# Fitting an antibody to the helices and strand of a monooxygenase

The surface this antibody covers is a helical stretch and the strand that follows it, where lysine and arginine side chains lie among small nonpolar patches of proline, alanine and leucine. It belongs to an antibiotic biosynthesis monooxygenase from Hyphomicrobiales. The binder is an Fv, the paired variable domains of a heavy and a light chain.

Target sequence: MIYVVATLTIKPGSLEALRAPAAACIAETLKEKGCIAYELHQSLSDPEKLVFVEKWETREDLTAHSKQPHLAVWRDASAPHLVSRAIEIVHADKVEEF

Starting design: VH: QVQLKESGPGLVAPSQSLSITCTVSGFPLKYYYVNWVRQPPGKGLEWLGMIYDDGDTDYNSALKSRLSISKDNSKSQVFLKMNSLHTDDTARYYCARVQNLSLLYWGQGTTLTVSS VL: DIQMTQSPASLSASVGETVTITCRASGNIGKYVAWYQQKQGKSPQLLVYYASNLADGVPSRFSGSGSGTQYSLKINSLQPEDFGSYYCQHVYLGPFTFGGGTKLEIK

Here is the predicted structure of the unmutated complex.
């Protein structure tokens, strides 16, 4: 089980330019083999902080995702608006349901 | 302004290695994909490989045993290495940046001649 | 790997004519096709992306079309500056192969 936390800090006023490209990327990504969850969130306390929360069956599925044309389209759309991007890939040994 | 510029050795003997550097400016290399493409004299374009934003790579299937693409984001440089050169590797070598899945920004290219 | 078969290999036409260049992919590439122009001694320049979208600054006399495995680049009202070579490329999943090219000569 792979979890991904991708934190994006965007330039002020950039969110509306990113909304449609992000929605398109999410829609295609949810069709990919091994994609269990793929959602973009905005911080309540910082409107320029966005977080992708992702869940993948295998690390190989995540690697295949990184090569998809719809992700490349998202990269192109988002890159001019980025201040920074930090991606954490979490290899979960155990997931407890609460 | 987006720019890419290739620099390489110009002339190399057979069996040796090629090393070409693509220096980029006007964009943060960390967030973009860069391709290598070559063109033998009087012939068409041949895709060599791509380096993704995360440093992963794809290569031309026929050449992949001899190719290595890497980058240094802090220096804004992408590197092409090709081992075991032969005269068929004589070509103009380009780096290009992806936009909309396509190669929108190209370097001017650098010529490599492989000759004894 | 997906191969791109481009035709014709060469083409001669007069200023003001309309020409069409075609590419056939060996498998469905879902409109992930780019077209490039290369003038003698220059780097390639993007003309069309995603089968039918013109790159910025490309004259409207250029148009791309196609779906599945069949794609075309059309040049209406050919101009002297359109002389050169043209290449298609699939940009679906790597390897990202080019077509063999078309050399366009102006009569």
């Amino acid at each position: 089980m792979i979890y991904v936390v991708a934190t994006l800090t965007i330039k002020p006023g950039s969110l509306e330019a990113l909304r449609a490209p992000a929605a398109a990327c999410i829609a295609e990504t949810l069709k990919e083999k091994g994609c269990i969850a793929y959602e973009l969130h905005q911080s309540l306390s910082d409107p320029e902080k966005l977080v992708f929360v992702e869940k993948w069956e295998t690390r190989e599925d995540l690697t295949a995702h990184s090569k998809q044309p719809h992700l490349a389209v998202w990269r192109d759309a988002s890159a001019p608006h980025l201040v920074s991007r930090a991606i954490e890939i979490v290899h979960a040994d155990k997931v407890e349901e609460f | 302004q987006v720019q890419l510029k290739e620099s390489g050795p110009g002339l190399v003997a057979p069996s040796q290695s090629l090393s070409i550097t693509c220096t980029v400016s006007g964009f943060p290399l960390k967030y973009y994909y860069v391709n290598w493409v070559r063109q033998p004299p009087g012939k068409g374009l041949e895709w060599l490989g791509m380096i993704y934003d995360d440093g992963d790579t794809d290569y031309n299937s026929a050449l992949k045993s001899r190719l290595s693409i890497s980058k240094d984001n802090s220096k804004s440089q992408v590197f092409l290495k090709m081992n075991s050169l032969h005269t068929d590797d004589t070509a103009r070598y380009y780096c290009a940046r992806v936009q909309n899945l396509s190669l929108l920004y190209w370097g001017q290219g650098t010529t490599l001649t492989v000759s004894s | 790997d997906i191969q791109m078969t481009q035709s014709p290999a060469s083409l001669s036409a007069s200023v003001g004519e309309t020409v069409t260049i075609t590419c056939r992919a060996s498998g469905n590439i879902g409109k992930y096709v780019a077209w490039y122009q290369q003038k003698q001694g220059k780097s390639p320049q993007l003309l069309v992306y995603y089968a039918s979208n013109l790159a910025d600054g490309v004259p409207s006399r250029f148009s791309g079309s196609g779906s599945g495995t069949q794609y075309s680049l059309k040049i209406n009202s050919l101009q002297p500056e359109d002389f050169g070579s043209y290449y298609c490329q699939h940009v679906y999943l790597g390897p990202f192969t080019f077509g063999g090219g078309t050399k366009l000569e102006i009569k």

All structures and changes in binding described here are computed predictions, and none has been checked by experiment. Antibody residues are labelled heavy or light, and numbering runs sequentially along each chain instead of following an antibody scheme. Each variant carries replacements chosen by a script and is compared with the parent, meaning the best design so far.

## The heavy loops and the target's arginines

The first variant is heavy D53Q, in CDR-H2, where the parent's aspartate forms salt bridges with target R75 and R85. The result is a large predicted loss, and the starting design stays the parent. The modelled complex is too uncertain to show new contacts. Glutamine can still make hydrogen bonds, but it is longer and neutral, so it probably cannot stand in for a negative charge between arginines.

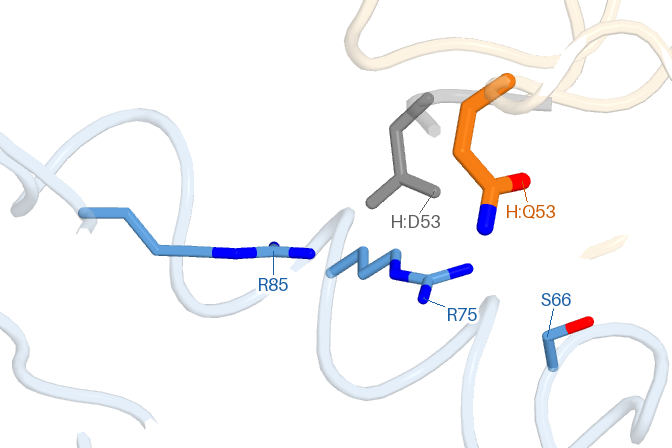
Heavy D53Q, with the old side chain in gray, the new one in orange and target S66, R75 and R85 in blue. Throughout, dashed lines are the polar contacts of just the one model drawn; some don't hold up in repeat predictions, and the text doesn't count them.

Heavy Y31S changes a CDR-H1 tyrosine that rests against target L82 and R85 and hydrogen bonds to the backbone of that arginine. The calculation strongly disfavors it. No reliable arrangement of the complex emerges, but serine is presumably too short to cover the same surface or put its hydroxyl in the same place.

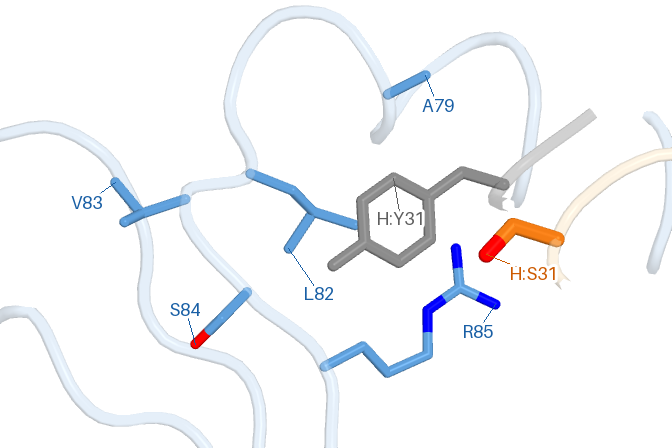
Heavy Y31S beside target A79, L82, V83, S84 and R85.

Heavy Q99L + light L93F alters the third loop of each chain. The glutamine grazes target D76, while the leucine lightly brushes target K67, Q68 and P69. Together the replacements are predicted to weaken binding.

Heavy L99 now sits against target D76, and light F93 against target Q68 and P69. Elsewhere, heavy Y31 gains contact with target S84, and the backbone of heavy T57 hydrogen bonds to target K67. These additions do not explain the loss, and they show that a fuller-looking interface need not fare better.

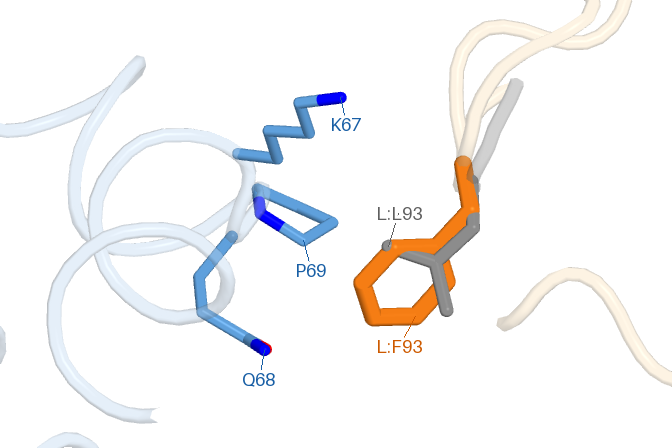
Light L93F with target K67, Q68 and P69.

Heavy Y31Q puts glutamine in place of the tyrosine lying on target L82 and R85. This is expected to reduce affinity sharply. The glutamine only skims target A79, L82 and R85, and the hydrogen bond to the strand is gone. Taken with serine, this suggests that a polar group is a poor substitute for the broad ring.

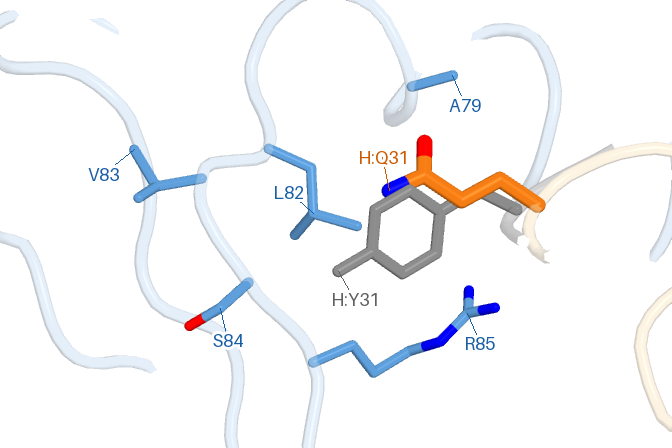
Heavy Y31Q near target A79 and the stretch from L82 to R85.

## The helical face and the aromatic side chains around it

Heavy Q99N + heavy L101F falls within CDR-H3. The glutamine sits at the edge of target D76, and the leucine nestles against target P69, A72 and V73. The pair brings a large predicted loss, with no trustworthy placement of the antibody. A rigid ring may fit this nonpolar patch less well than leucine, although the effect of shortening the glutamine cannot be separated out.

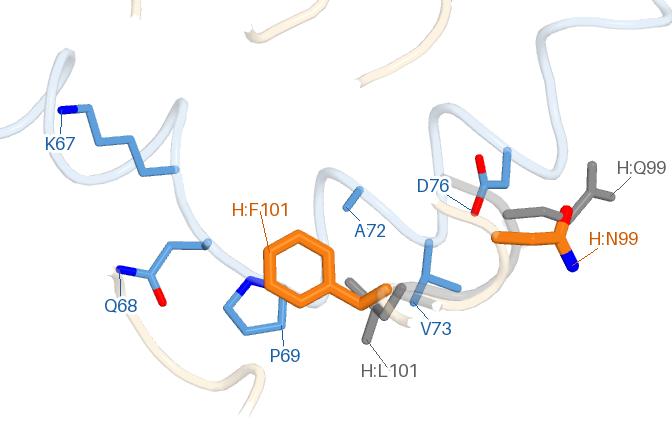
Heavy Q99N + heavy L101F facing target P69, A72, V73 and D76.

Heavy Y32F removes the hydroxyl from a CDR-H1 tyrosine that leans on target A79. The variant is disfavored by the calculation. Phenylalanine keeps that contact and heavy Y31 adds one with target S84, so the contacts leave the loss unexplained.

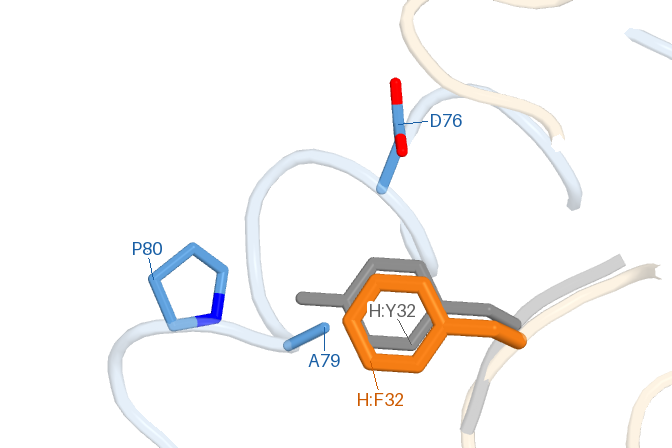
Heavy Y32F next to target D76, A79 and P80.

Light Y32V replaces a CDR-L1 tyrosine that lies against target P69. Binding is predicted to weaken greatly, and the model does not settle on a dependable complex. Aromatic faces often pair well with proline rings, and a short, branched valine probably cannot offer a similar surface.

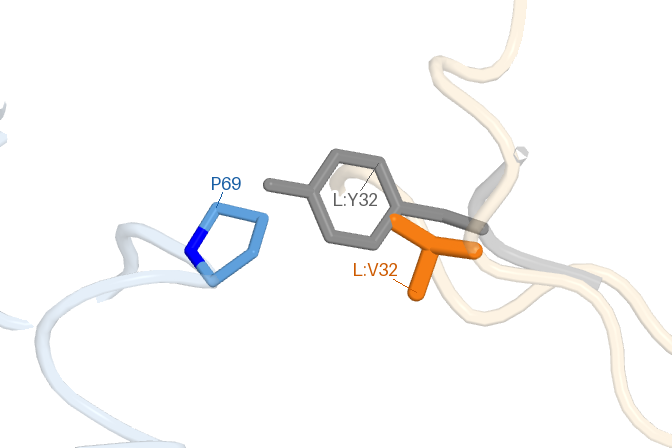
Light Y32V and target P69.

Heavy Y31W + light Y32F exchanges tyrosines for other aromatics, the first at target L82 and R85 and the second at target P69. The outcome is a predicted loss. Light F32 still meets the proline, whereas heavy W31 only brushes target S84 and R85 and lacks the hydrogen bond to the strand. That makes tryptophan a plausible cause, though neither replacement is tested alone.

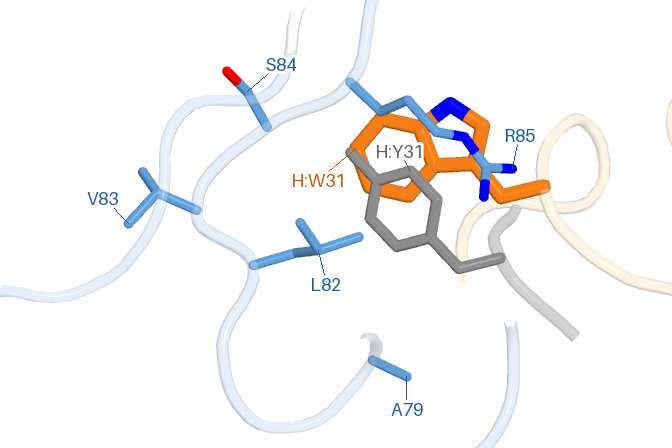
Heavy Y31W alongside target A79, L82, V83, S84 and R85.

Light Y92E changes another tyrosine in contact with target P69, this one in CDR-L3. Affinity is expected to fall steeply, leaving the starting design as the parent. The structure is too uncertain to read, but a charge beside a nonpolar proline could be costly if it sheds water without finding a partner.

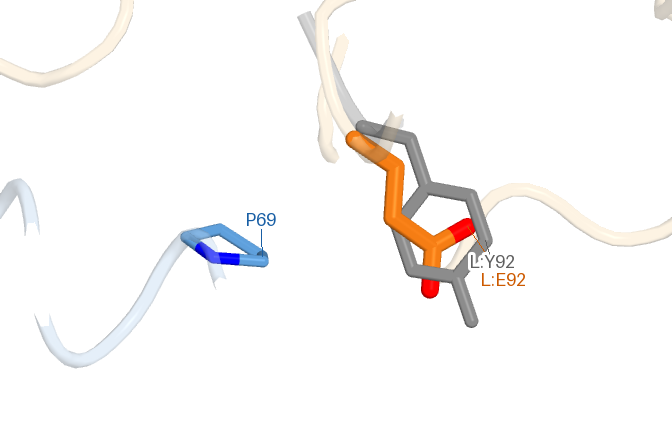
Light Y92E beside target P69.

Heavy V98F enlarges a CDR-H3 valine that just reaches target D76. It is favored by the calculation and becomes the new parent. The phenylalanine makes only glancing contact with target A72 and D76, while heavy L101 stops resting on that alanine. The contacts offer no clear reason for the gain, though the ring might help support the loop's shape.

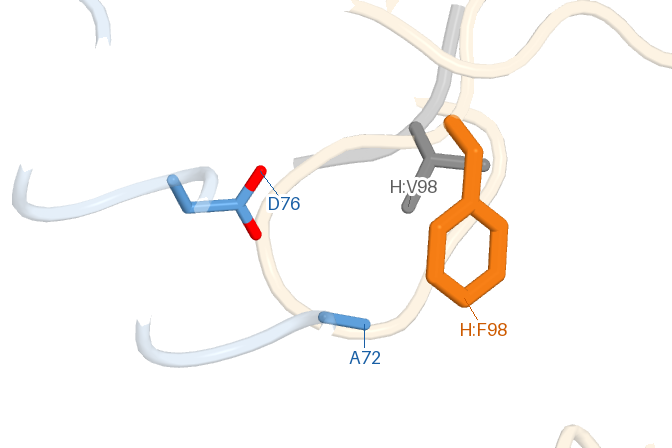
Heavy V98F with target A72 and D76.

## Around the target's lysine, proline and strand

Heavy Y52K + light V91T replaces a CDR-H2 tyrosine lying along target K67 and a CDR-L3 valine on the fringe of target P69. The calculation strongly disfavors the pair, and it is dropped.

Heavy K52 hardly engages target S66 and K67, and light T91 has no lasting contact with the target. Heavy D56 and D58 lose their salt bridges to target K67, and heavy D58 also loses its packing there. A likely reading is that the new lysine repels the target's lysine and disturbs the acidic site around it, although the light replacement may contribute.

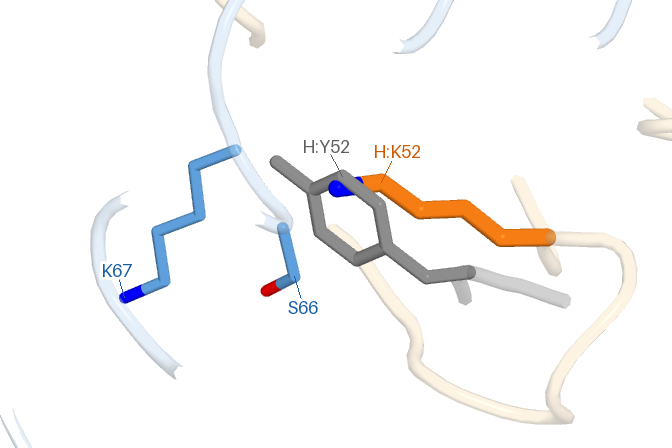
Heavy Y52K near target S66 and K67.

Heavy K30E reverses the charge of a CDR-H1 lysine that grazes target R85. It is predicted to strengthen binding and joins heavy V98F in the parent. The glutamate's contact with the arginine is also slight. Because charges act over a distance, the gain may come from turning repulsion into attraction without any close pairing.

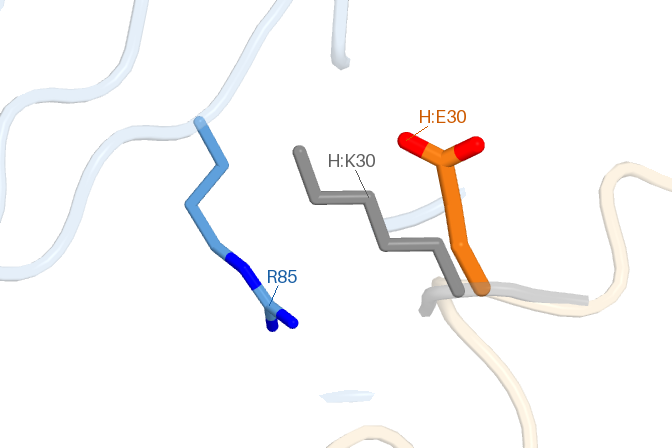
Heavy K30E next to target R85.

Light Y32W puts a larger ring in place of the tyrosine on target P69. This gives a predicted loss, so the tyrosine stays. Tryptophan keeps the proline contact and also reaches target V73, which does not account for the outcome. With valine also disfavored, the position seems to prefer tyrosine's particular size and chemistry.

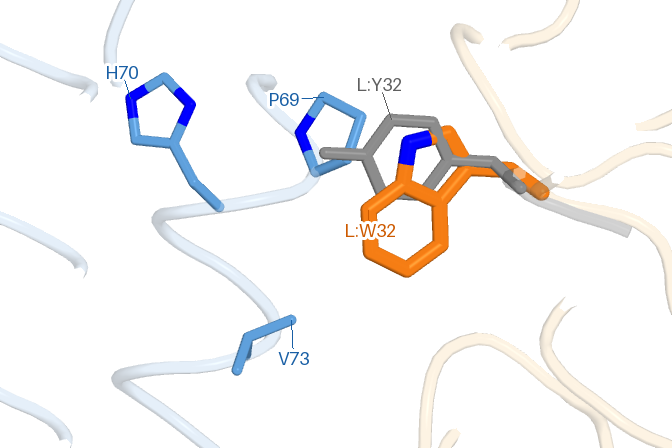
Light Y32W with target P69, H70 and V73.

Heavy D54L + light Y92G changes a CDR-H2 aspartate with no persistent target contact and removes a ring that rests on target P69. The combination is expected to enhance affinity, and both replacements pass into the parent.

Heavy L54 now lies against target I87 on the strand, while light G92 scarcely meets the proline. Heavy D56 trades its salt bridge to target K67 for a hydrogen bond to target S66, and the backbone of heavy T57 bonds to target K67. The new nonpolar contact plausibly helps, but neither replacement can take the credit alone. Since light Y92 can be given up here, the earlier loss with glutamate may owe more to the added charge than to the missing ring.

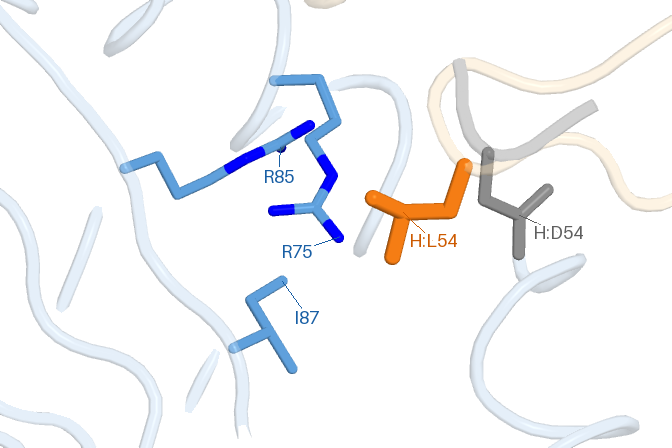
Heavy D54L among target R75, R85 and I87.

## CDR-H2 against the basic patch

Heavy Y52R + heavy D53N changes adjacent residues. The tyrosine lies along target K67, and the aspartate presses on target R75 while forming salt bridges with it and target R85. The predicted loss is large, and the parent is kept. No credible structure is available to inspect, but adding a positive charge while removing a negative one probably suits this basic surface poorly.

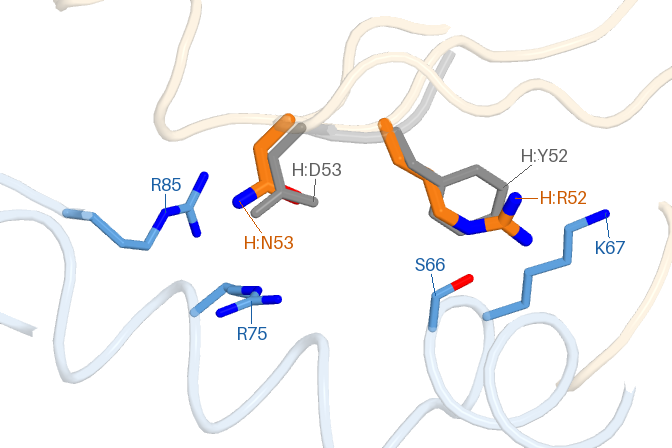
Heavy Y52R + heavy D53N laid onto the parent's pose, with target S66, K67, R75 and R85.

Heavy D53Y replaces the same aspartate, partner to target R75 and R85, with an aromatic ring. It is predicted to weaken binding and is not carried forward.

The tyrosine fits against target S66, L71 and R75, and heavy Y31 gains packing and hydrogen bonds with target R75. However, the aspartate's salt bridges disappear, along with the hydrogen bonds from the heavy E30 backbone to target R85 and from heavy D56 to target S66. Heavy Y32 also leaves target A79. The new packing may partly compensate for the missing charge, which would fit a milder loss than glutamate causes, though the parents differ.

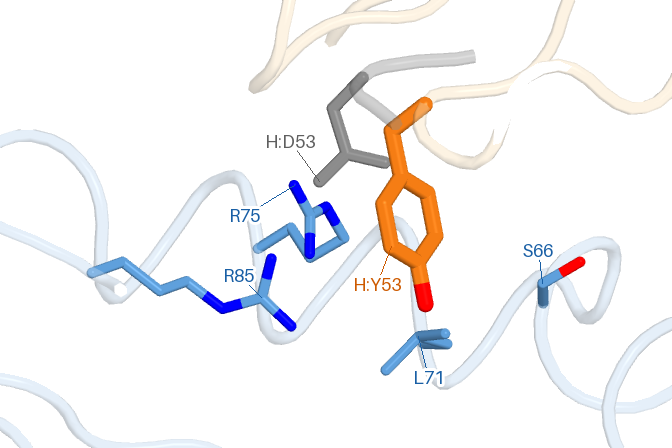
Heavy D53Y with target S66, L71, R75 and R85.

## The whole interface

The best design carries heavy K30E + heavy D54L + heavy V98F + light Y92G. It shows a large predicted gain over the start, and its interface is modelled with confidence.

Final design: VH: QVQLKESGPGLVAPSQSLSITCTVSGFPLEYYYVNWVRQPPGKGLEWLGMIYDLGDTDYNSALKSRLSISKDNSKSQVFLKMNSLHTDDTARYYCARFQNLSLLYWGQGTTLTVSS VL: DIQMTQSPASLSASVGETVTITCRASGNIGKYVAWYQQKQGKSPQLLVYYASNLADGVPSRFSGSGSGTQYSLKINSLQPEDFGSYYCQHVGLGPFTFGGGTKLEIK

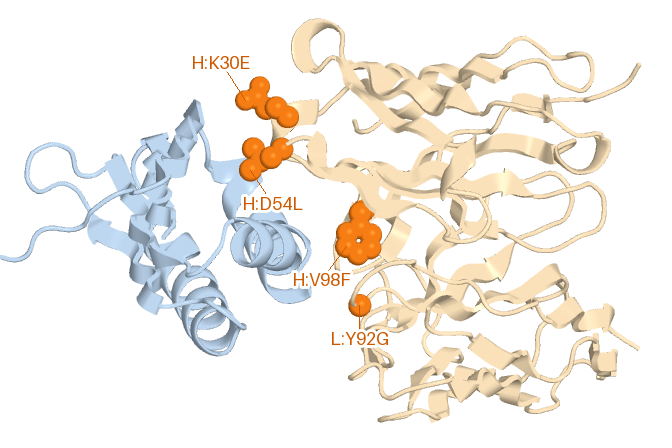
The whole final complex, with the target in pale blue, the binder in pale orange and the side chains that differ from the start as orange spheres.

Against this target, the predictions favor acidic side chains facing the basic ones: heavy D53 between target R75 and R85, heavy D58 at target K67, and heavy E30 near target R85. They also favor tyrosines for much of the packing, with heavy Y31 on target L82 and R85, heavy Y32 on target A79 and light Y32 on target P69. Heavy Y52 on target K67 fits this pattern, though it is only replaced in pairs.

Leucines appear to suit the nonpolar patches, with heavy L101 on target P69 and V73 and heavy L54 on target I87, again on evidence from paired replacements. Phenylalanine is preferred to valine at heavy position 98 despite little direct contact. Heavy Y33, against target A72 and R75, and the heavy N100 backbone, bonded to target D76, also form part of the interface but remain untested.

The predictions argue against neutralizing heavy D53, bringing positive charge near target K67, putting glutamate at light position 92, and making heavy Y31 or light Y32 either smaller or bulkier. Extra contact alone is a poor guide on this surface, where the calculation tends to favor complementary charge and side chains of a fitting size.